Side-chain edits in an antibody Fv modelled against the toxin HicA

The surface of HicA covered by the antibody Fv consisted of a helical face, with both nonpolar and polar side chains, and the strands beside it. Arginines in nearby loops flanked the site. All structures were models, and every gain, loss or preservation of binding was assessed by computation rather than measured.

The target sequence was: MKAAALLVRIRTKRQNVRFSDFVALIQALGFARDRQRGSHVAYHHACGAVLNIQNAGGEAKPYQIIQLLHVVDACGLKLK

The starting design was: VH: EVQLVESGGGLVQPGGSLRLSCAASGFTFSRYDMSWVRQAPGKGLEWVSVIRLSGNTYYADSVKGRFTISRHNSKNTLYLQMNSLRAEDTAVYYCARGDFILGVWGQGTTVTVSS VL: DIVMTQSPSFLSASVGDRVTITCRASQGVKIYVAWYQQKPGKAPKLLIYAADYLHSGVPSRFSGSGSGTEFTLTISSLQPEDFATYYCQQYYSFNTSTFGQGTKLEIK

Computed backbone of the complex, before any changes:
């Protein structure tokens, strides 16, 4: 799924999001990968936000999607 | 088991100082933002401070300039240094995991500021 | 600061009742509201975040709704263990957060 479509979708539907689509979205929003420990991967953004995300059986967790939306709103993030 | 245990509370005179500690266990401490929340006797909850993974720190206006949040990741410990204490700082102080969604709390440590 | 005002401040209800607690923000906070339960002598427990998302392990009789400035916590069928004080919290800004003054729920 394209990052723009996913960003719109997750504002109303925060379940059944593929982890790979979620990673592509956070990278398109300007996050850079830090390091991976097991199933957790740390991402940081120039705005000062840090996300620790976990692959949950090939899906992104709703809690992590909500955290991303909060950063998008608080930092005014745009797709690049 | 995810656990937070506060310590360092006690009785102190106005103008005094205390340092609170919060010992974390059962999770990777360095991966989480950490917060302090307080509750005066018979009153509601008041957010006090957060330390973010970025290292940035933020404080409620009521404590800004007097309190300092810090952490030591290798010791799994969060700190709150409280200076120039006032009677209105009297409260139970809770350590909590997170910046805004506070899903894990300690049981609190009591600070009493009285003459 | 964004002021969170809860209503009612006190509520008395019977087991089995449907209970609704309201929280109003002094300015828009989108969906960034959480709800907490606190029993006497205990630390608060997270119930709901992002206005309507139930925290892990919280009974399904608890639900939340709202966006912008008005938010509700609903207990669909009150249980004896639900006697507690309930707090809403806004966390719209990254650098500050505020709680409502609390709603004390007494069971008849």
């Amino acid at each position: 799924m394209k990052a723009a479509a996913l960003l719109v979708r997750i504002r109303t539907k925060r379940q059944n999001v593929r982890f790979s689509d979620f990673v592509a979205l956070i990278q398109a929003l300007g996050f850079a990968r830090d390091r991976q420990r097991g199933s957790h991967v740390a991402y940081h953004h120039a705005c000062g936000a840090v996300l620790n995300i976990q692959n949950a059986g090939g899906e992104a967790k709703p809690y992590q999607i909500i955290q991303l939306l909060h950063v998008v709103d608080a930092c005014g993030l745009k797709l690049k | 088991e995810v656990q937070l245990v506060e310590s360092g509370g006690g009785l102190v005179q106005p103008g005094g100082s205390l340092r609170l500690s919060c010992a974390a266990s059962g999770f990777t401490f360095s991966r989480y933002d950490m917060s302090w929340v307080r509750q005066a006797p018979g009153k509601g909850l008041e957010w006090v401070s957060v330390i973010r993974l970025s290292g940035n720190t933020y404080y409620a206006d009521s404590v800004k300039g007097r309190f300092t949040i810090s952490r030591h990741n290798s010791k799994n410990t969060l700190y709150l240094q409280m200076n120039s204490l006032r009677a209105e700082d009297t409260a139970v102080y809770y350590c909590a995991r997170g910046d805004f969604i506070l899903g894990v709390w300690g049981q609190g440590t009591t600070v009493t500021v009285s003459s | 600061d964004i002021v969170m005002t809860q209503s009612p401040s006190f509520l008395s209800a019977s087991v089995g009742d449907r209970v609704t607690i309201t929280c109003r923000a002094s300015q828009g906070v989108k969906i960034y509201v959480a709800w907490y339960q606190q029993k006497p002598g205990k630390a608060p427990k997270l119930l709901i975040y992002a206005a309507d998302y139930l925290h892990s392990g919280v009974p399904s009789r608890f639900s939340g709704s709202g966006s912008g400035t008005e938010f509700t916590l609903t207990i669909s069928s009150l249980q004896p263990e639900d006697f507690a004080t309930y707090y809403c919290q806004q966390y719209y800004s990254f650098n500050t957060s505020t709680f409502g003054q609390g709603t004390k729920l007494e069971i008849k």

Binder residues carry the prefix H: for the heavy chain or L: for the light chain, and target residues have no prefix. Numbering is sequential along each chain and follows no antibody scheme.

At the start, the light chain lay along the helix. L:Y49, L:A50 and L:Y53 covered the region of P62, Y63 and I66, while L:Y32, L:Y91 and L:Y92 gathered around H70. L:F94 rested against A49, V71, A74 and C75, and salt bridges joined L:K30 to D73 and L:D52 to R14. The heavy chain met the strands through H:R31 and H:L53. This design was the initial running best. Each candidate was built on the running best and compared with it, and its edits were carried forward only if it came out ahead.

Candidate 1 combined H:F100R with L:Y32F and was predicted to impair binding severely. No reliable pose emerged. H:F100, in CDR-H3, had made no lasting contact, but L:Y32, in CDR-L1, had packed against H70 and D73 and hydrogen-bonded to D73 and the backbone of L69 and H70. Phenylalanine keeps the ring but lacks the hydroxyl needed for such bonds. That loss was a plausible cause, although the new arginine could also have contributed.

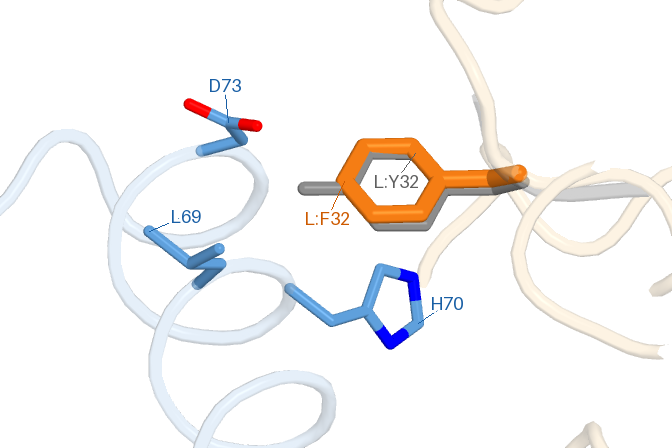
L:Y32F, overlaid on the earlier pose, is shown near L69, H70 and D73, with the old side chain gray, the new one orange and target residues blue. These views use one predicted model apiece and draw its polar contacts as dashes; the description keeps to bonds found in a majority of the models.

With L:Y53R, L:Y91S and L:Y92M, candidate 2 was expected to be a much weaker binder. It could not be placed with confidence. L:Y53, in CDR-L2, had covered P62 and I66. In CDR-L3, both tyrosines had hydrogen-bonded to H70 through their backbone, and L:Y91 had also packed against it. Removing these rings together, while adding a positive charge near R14, may have been too disruptive, but no edit could be singled out.

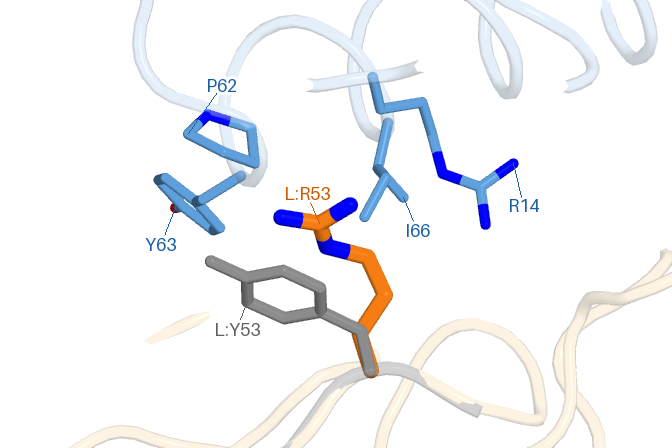
L:Y53R is overlaid on the earlier pose beside R14, P62, Y63 and I66.

Candidate 3 carried H:R31K and H:G103D, which were predicted to leave binding essentially unchanged. In CDR-H1, lysine retained the packing on H40 and the backbone hydrogen bond to N52. It gave up the hydrogen bond to H40 and the contact with R37, but also escaped the like charge of R37, so the effects may have cancelled. H:D103, like the glycine before it, had no stable contact. Neither edit was retained.

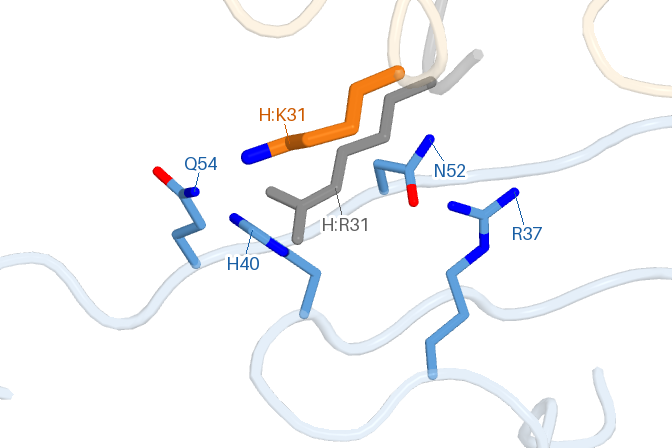
H:R31K is shown with R37, H40, N52 and Q54.

In candidate 4, H:R31D, L:Y32N and L:Y49M were predicted to weaken binding greatly. The model offered no dependable pose. An aspartate near R37 might seem complementary, but it lacks the reach of the arginine that had lain against H40. Asparagine likewise could hardly reproduce the packing and hydrogen bonds of L:Y32, and the framework residue L:Y49 lost the ring that had covered Y63 and I66.

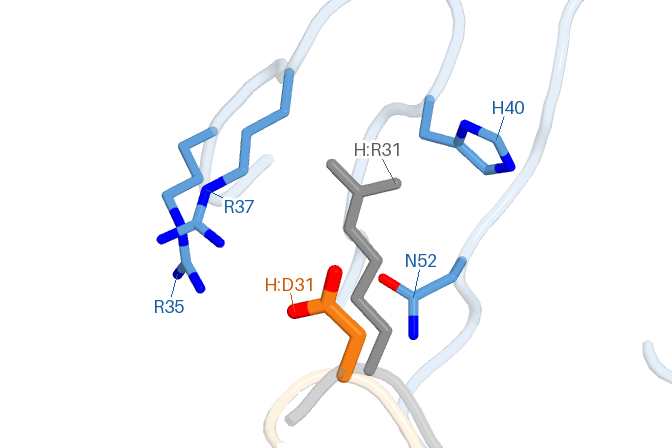
H:R31D is overlaid on the earlier pose among R35, R37, H40 and N52.

Candidate 5 paired H:I101V with L:Y32K, and a far weaker binder was expected. Its placement was again uncertain. The CDR-H3 edit merely shortened a side chain with no persistent target contact, which made L:Y32K the likelier cause. Lysine could in principle pair with D73, but it offers no flat ring to lie against H70.

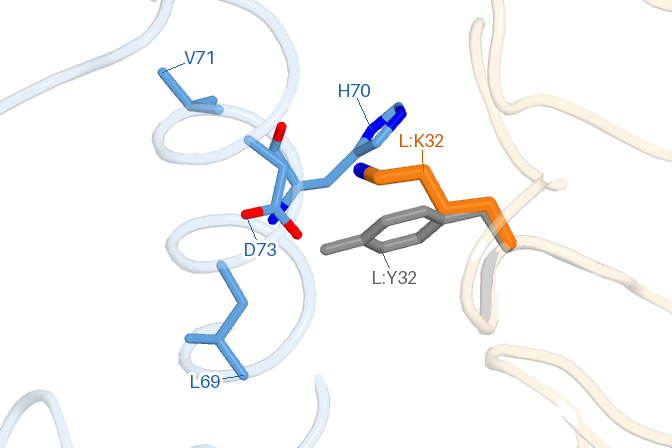
L:Y32K is overlaid on the earlier pose near L69, H70, V71 and D73.

The edits of candidate 6, H:S54T and L:D52G, were predicted to impair binding. In CDR-H2, threonine packed against V50, which serine had only grazed, while glycine in CDR-L2 removed the salt bridge to R14. L:Y53 gained a hydrogen bond to R14 but left P62, and L:K30 came near the like charge of R11. The less favorable charge pairing may have outweighed the added packing.

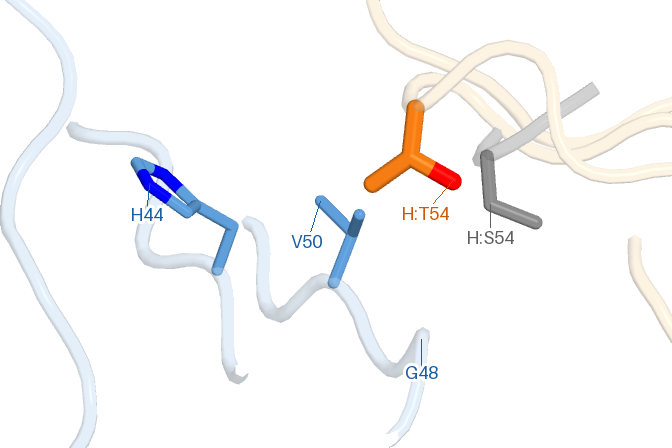
H:S54T is shown with H44, G48 and V50.

Candidate 7 introduced H:I101M and L:Y53Q and was predicted to improve binding. Methionine packed against I66, where isoleucine had made no steady contact. Glutamine gave up the tyrosine's packing on P62 and I66 and only brushed R14 and P62. A flexible nonpolar side chain from CDR-H3 thus appeared to take over part of the cover of I66, although the edits were not separated. This candidate became the running best.

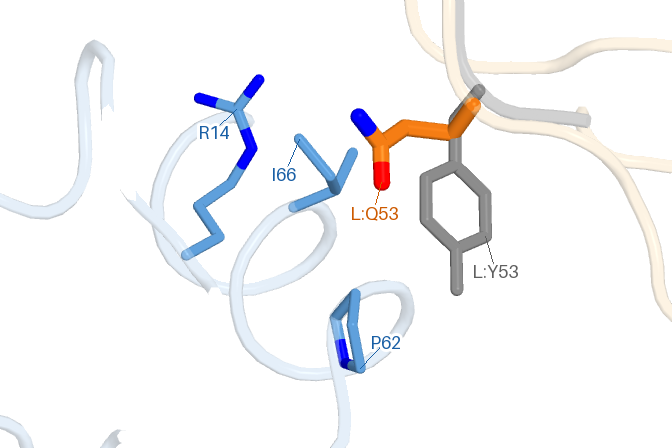
L:Y53Q is shown with R14, P62 and I66.

For candidate 8, H:S54L and L:Y32T were predicted to weaken binding sharply. No trustworthy pose was obtained. In the running best, H:S54 hydrogen-bonded to the backbone of G48, which a leucine side chain cannot do. Threonine kept a hydroxyl at L:32 but was probably too short to reach the tyrosine's partners L69, H70 and D73.

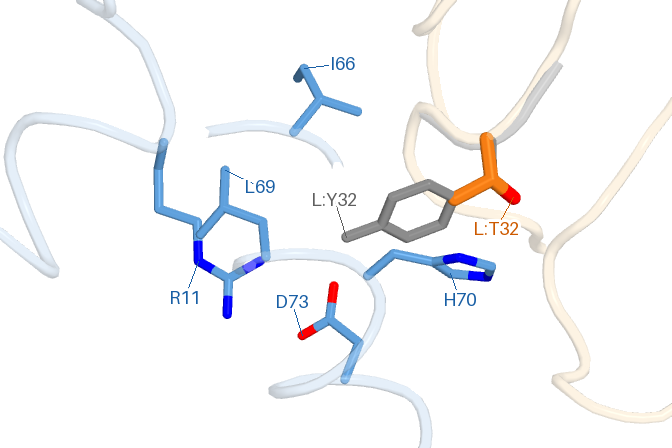
L:Y32T is overlaid on the earlier pose with R11, I66, L69, H70 and D73.

Candidate 9, with H:R31K and H:D99F, was expected to be a far weaker binder. Its pose was unresolved. H:R31 had contacted H40, N52 and the backbone of R37, whereas H:D99 in CDR-H3 had only skimmed H70. Because H:R31K had been tolerated in candidate 3, albeit in a different background, suspicion fell on replacing the small, charged aspartate with a bulky ring.

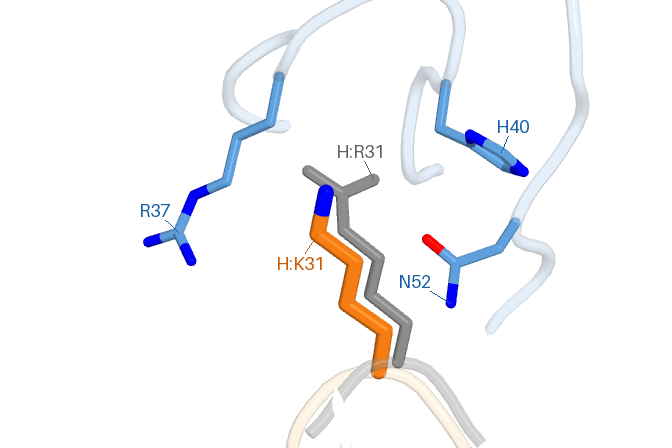
H:R31K is overlaid on the earlier pose beside R37, H40 and N52.

A large impairment of binding was predicted for L:A50L and L:F94Y, the edits of candidate 10. The pose shifted. Leucine still met I66, but the CDR-L3 tyrosine lay against H70 and V71, losing the phenylalanine's contacts with A49 and A74. H:D33 gained a hydrogen bond to Q67, H:L53 moved from V50 to N52, and H:S54 packed on V50. Meanwhile, H:R31 lost its bond to N52 and L:Y49 left Y63. Extra bulk against I66, or a hydroxyl in a nonpolar patch, could have displaced the Fv.

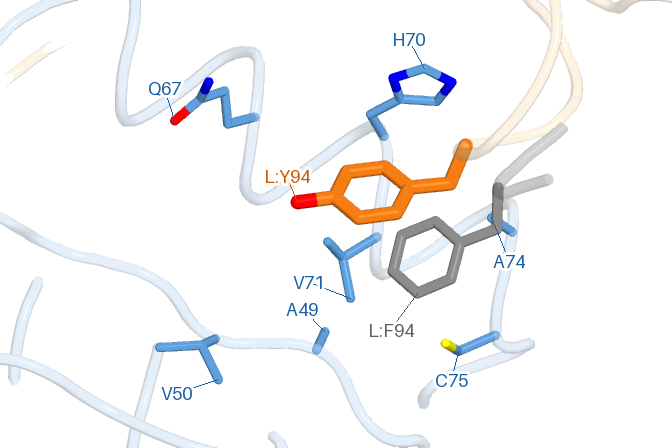
L:F94Y is shown with A49, V50, Q67, H70, V71, A74 and C75.

Candidate 11 contained H:S54V and L:Y91H and was expected to be a weaker binder. Valine traded the hydrogen bond to G48 for packing on V50. Histidine kept the backbone bond to H70 but no longer packed against it, while H:F100 began to do so. As in candidate 6, a branched residue at H:54 added contact with V50 without an overall predicted gain.

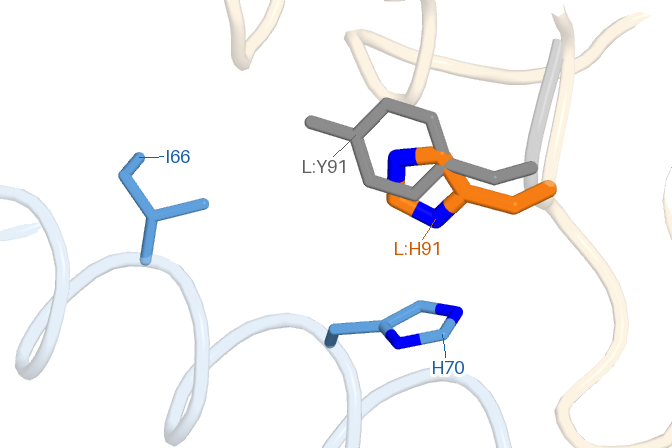
L:Y91H is shown with I66 and H70.

Together, H:S54G and L:Y92L were predicted to strengthen binding in candidate 12. Glycine lost the bond to G48 and only lightly touched V50. Leucine preserved the backbone hydrogen bond to H70, an interaction that needs no particular side chain. The contacts did not explain the gain, though glycine may have eased the CDR-H2 turn. Both edits entered the running best.

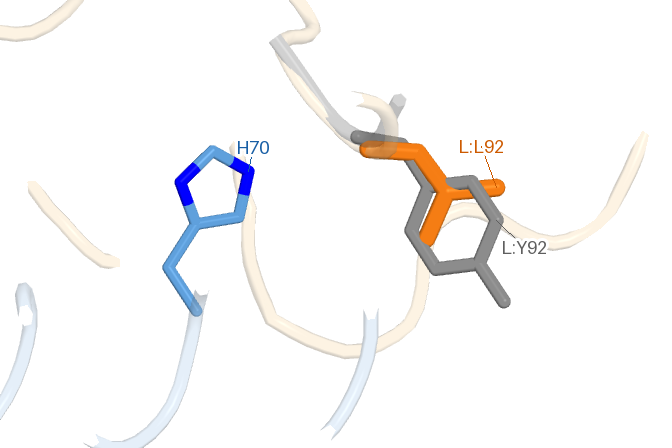
L:Y92L is shown beside H70.

Candidate 13 brought together H:F100M, H:G103D and L:Y91K, and was expected to be a stronger binder. Methionine packed against I66 and H70, where phenylalanine had just grazed H70. Lysine kept the backbone bond to H70 without the tyrosine's packing, and H:D103 made no steady contact. L:Q53 settled on I66 and L:Y32 regained its bond to the H70 backbone, while H:M101 left I66 and L:Y49 lost a bond to the Y63 backbone. Removing the ring at L:91 may have let methionine reach the helix. All three edits were carried into the new running best.

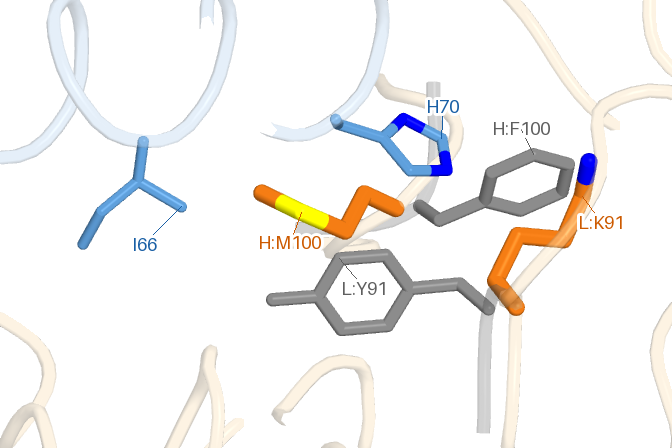
H:F100M and L:Y91K are shown with I66 and H70.

In candidate 14, H:D33E and the reversion L:K91Y were predicted to impair binding. Glutamate in CDR-H1 brushed V50, which aspartate had not steadily contacted, and H:R31 gained a backbone bond to N52. The restored tyrosine packed against H70, but H:M100 lost both I66 and H70. This suggested that the two side chains competed for space.

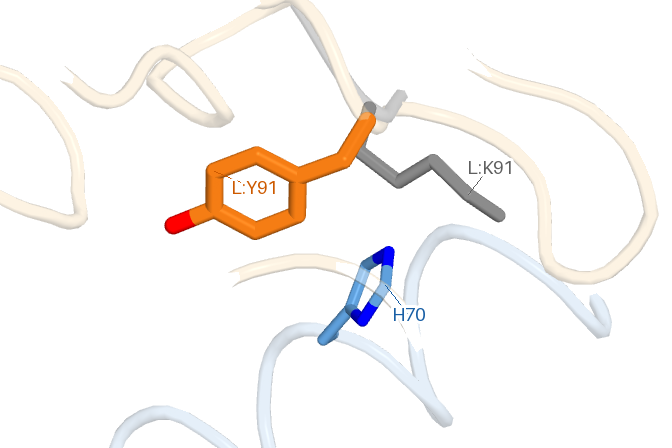
L:K91Y is shown beside H70.

Candidate 15 combined L:K91Y, L:N95R and L:T96G, and a weaker binder was expected. Tyrosine again added packing on H70 while keeping the backbone bond. Neither L:95 nor L:96 had a lasting target contact before or after. The contacts left the decline unexplained, and an altered CDR-L3 conformation was only a possibility.

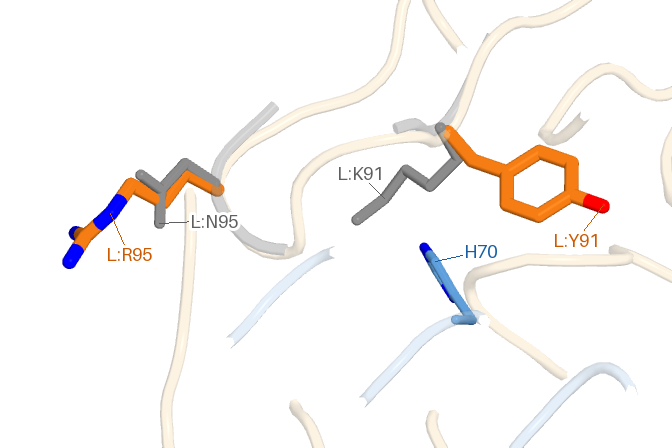
L:K91Y and L:N95R are shown with H70.

Binding was predicted to weaken markedly with H:D99N, L:K91Y and L:F94L in candidate 16. Asparagine lost the aspartate's faint contact with H70. Leucine kept H70, V71 and A74 but fell short of C75. Tyrosine packed on H70, while H:M100 and L:Q53 both left I66. Thinner nonpolar cover along the helix may have been responsible, as may the loss of charge at H:99.

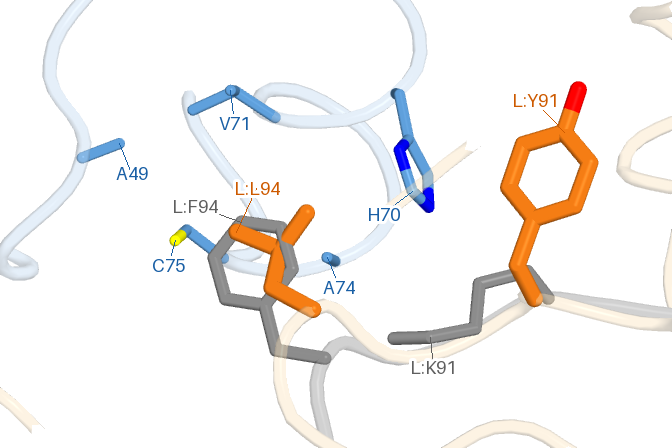
L:F94L and L:K91Y are shown with A49, H70, V71, A74 and C75.

Candidate 17 carried H:R31L, H:L53V and H:D99F, which were predicted to impair binding greatly. Leucine still packed on H40 and N52, but exchanged the hydrogen bond to H40 for a backbone bond to N52. Valine kept the contact with V50, phenylalanine packed against H70, and H:S30 gained a hydrogen bond to R37. These contacts hardly accounted for so large a decline. However, every candidate that replaced H:D99 fared much worse, hinting at a role in shaping CDR-H3.

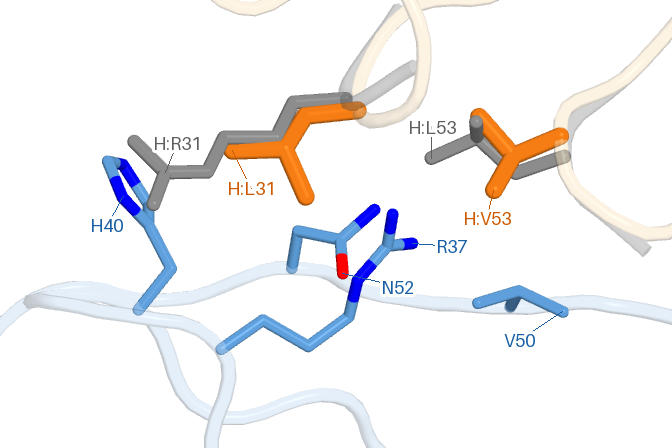
H:R31L and H:L53V are shown with R37, H40, V50 and N52.

The best design overall was candidate 13, which had a confidently modelled interface and was expected to be a much stronger binder than the start. It carried H:S54G, H:F100M, H:I101M, H:G103D, L:Y53Q, L:Y91K and L:Y92L.

Its sequence was: VH: EVQLVESGGGLVQPGGSLRLSCAASGFTFSRYDMSWVRQAPGKGLEWVSVIRLGGNTYYADSVKGRFTISRHNSKNTLYLQMNSLRAEDTAVYYCARGDMMLDVWGQGTTVTVSS VL: DIVMTQSPSFLSASVGDRVTITCRASQGVKIYVAWYQQKPGKAPKLLIYAADQLHSGVPSRFSGSGSGTEFTLTISSLQPEDFATYYCQQKLSFNTSTFGQGTKLEIK

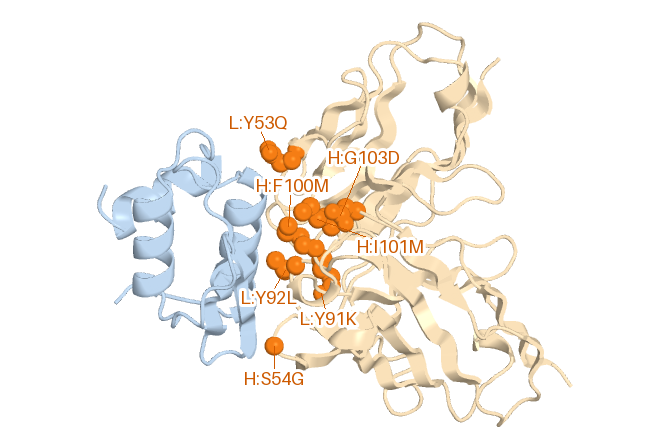
The final complex is shown with the target pale blue, the binder pale orange and the side chains that differ from the start as orange spheres.

Because edits were always made in groups, the preferences of HicA remained inferences. The predictions favored a binder centered on the helix, with tyrosine at L:32 supplying both a ring and a hydroxyl to L69, H70 and D73, and lysine at L:30 pairing with D73. They favored phenylalanine at L:94 against H70, V71, A74 and C75, and flexible nonpolar methionines at H:100, against I66 and H70, and H:101, against Y63. Tyrosine at L:49, a small alanine at L:50 and glutamine at L:53 completed the cover of Y63 and I66. L:91 and L:92 held H70 through their backbone and needed no rings, with lysine and leucine preferred. On the strands, the models favored a long, basic side chain at H:31 against H40 and N52, leucine at H:53 against V50, and glycine at H:54. They argued against replacing L:Y32, L:F94 or H:D99, removing the acidic L:D52 near R14, enlarging H:54 or L:50, and restoring tyrosine at L:91 alongside H:M100.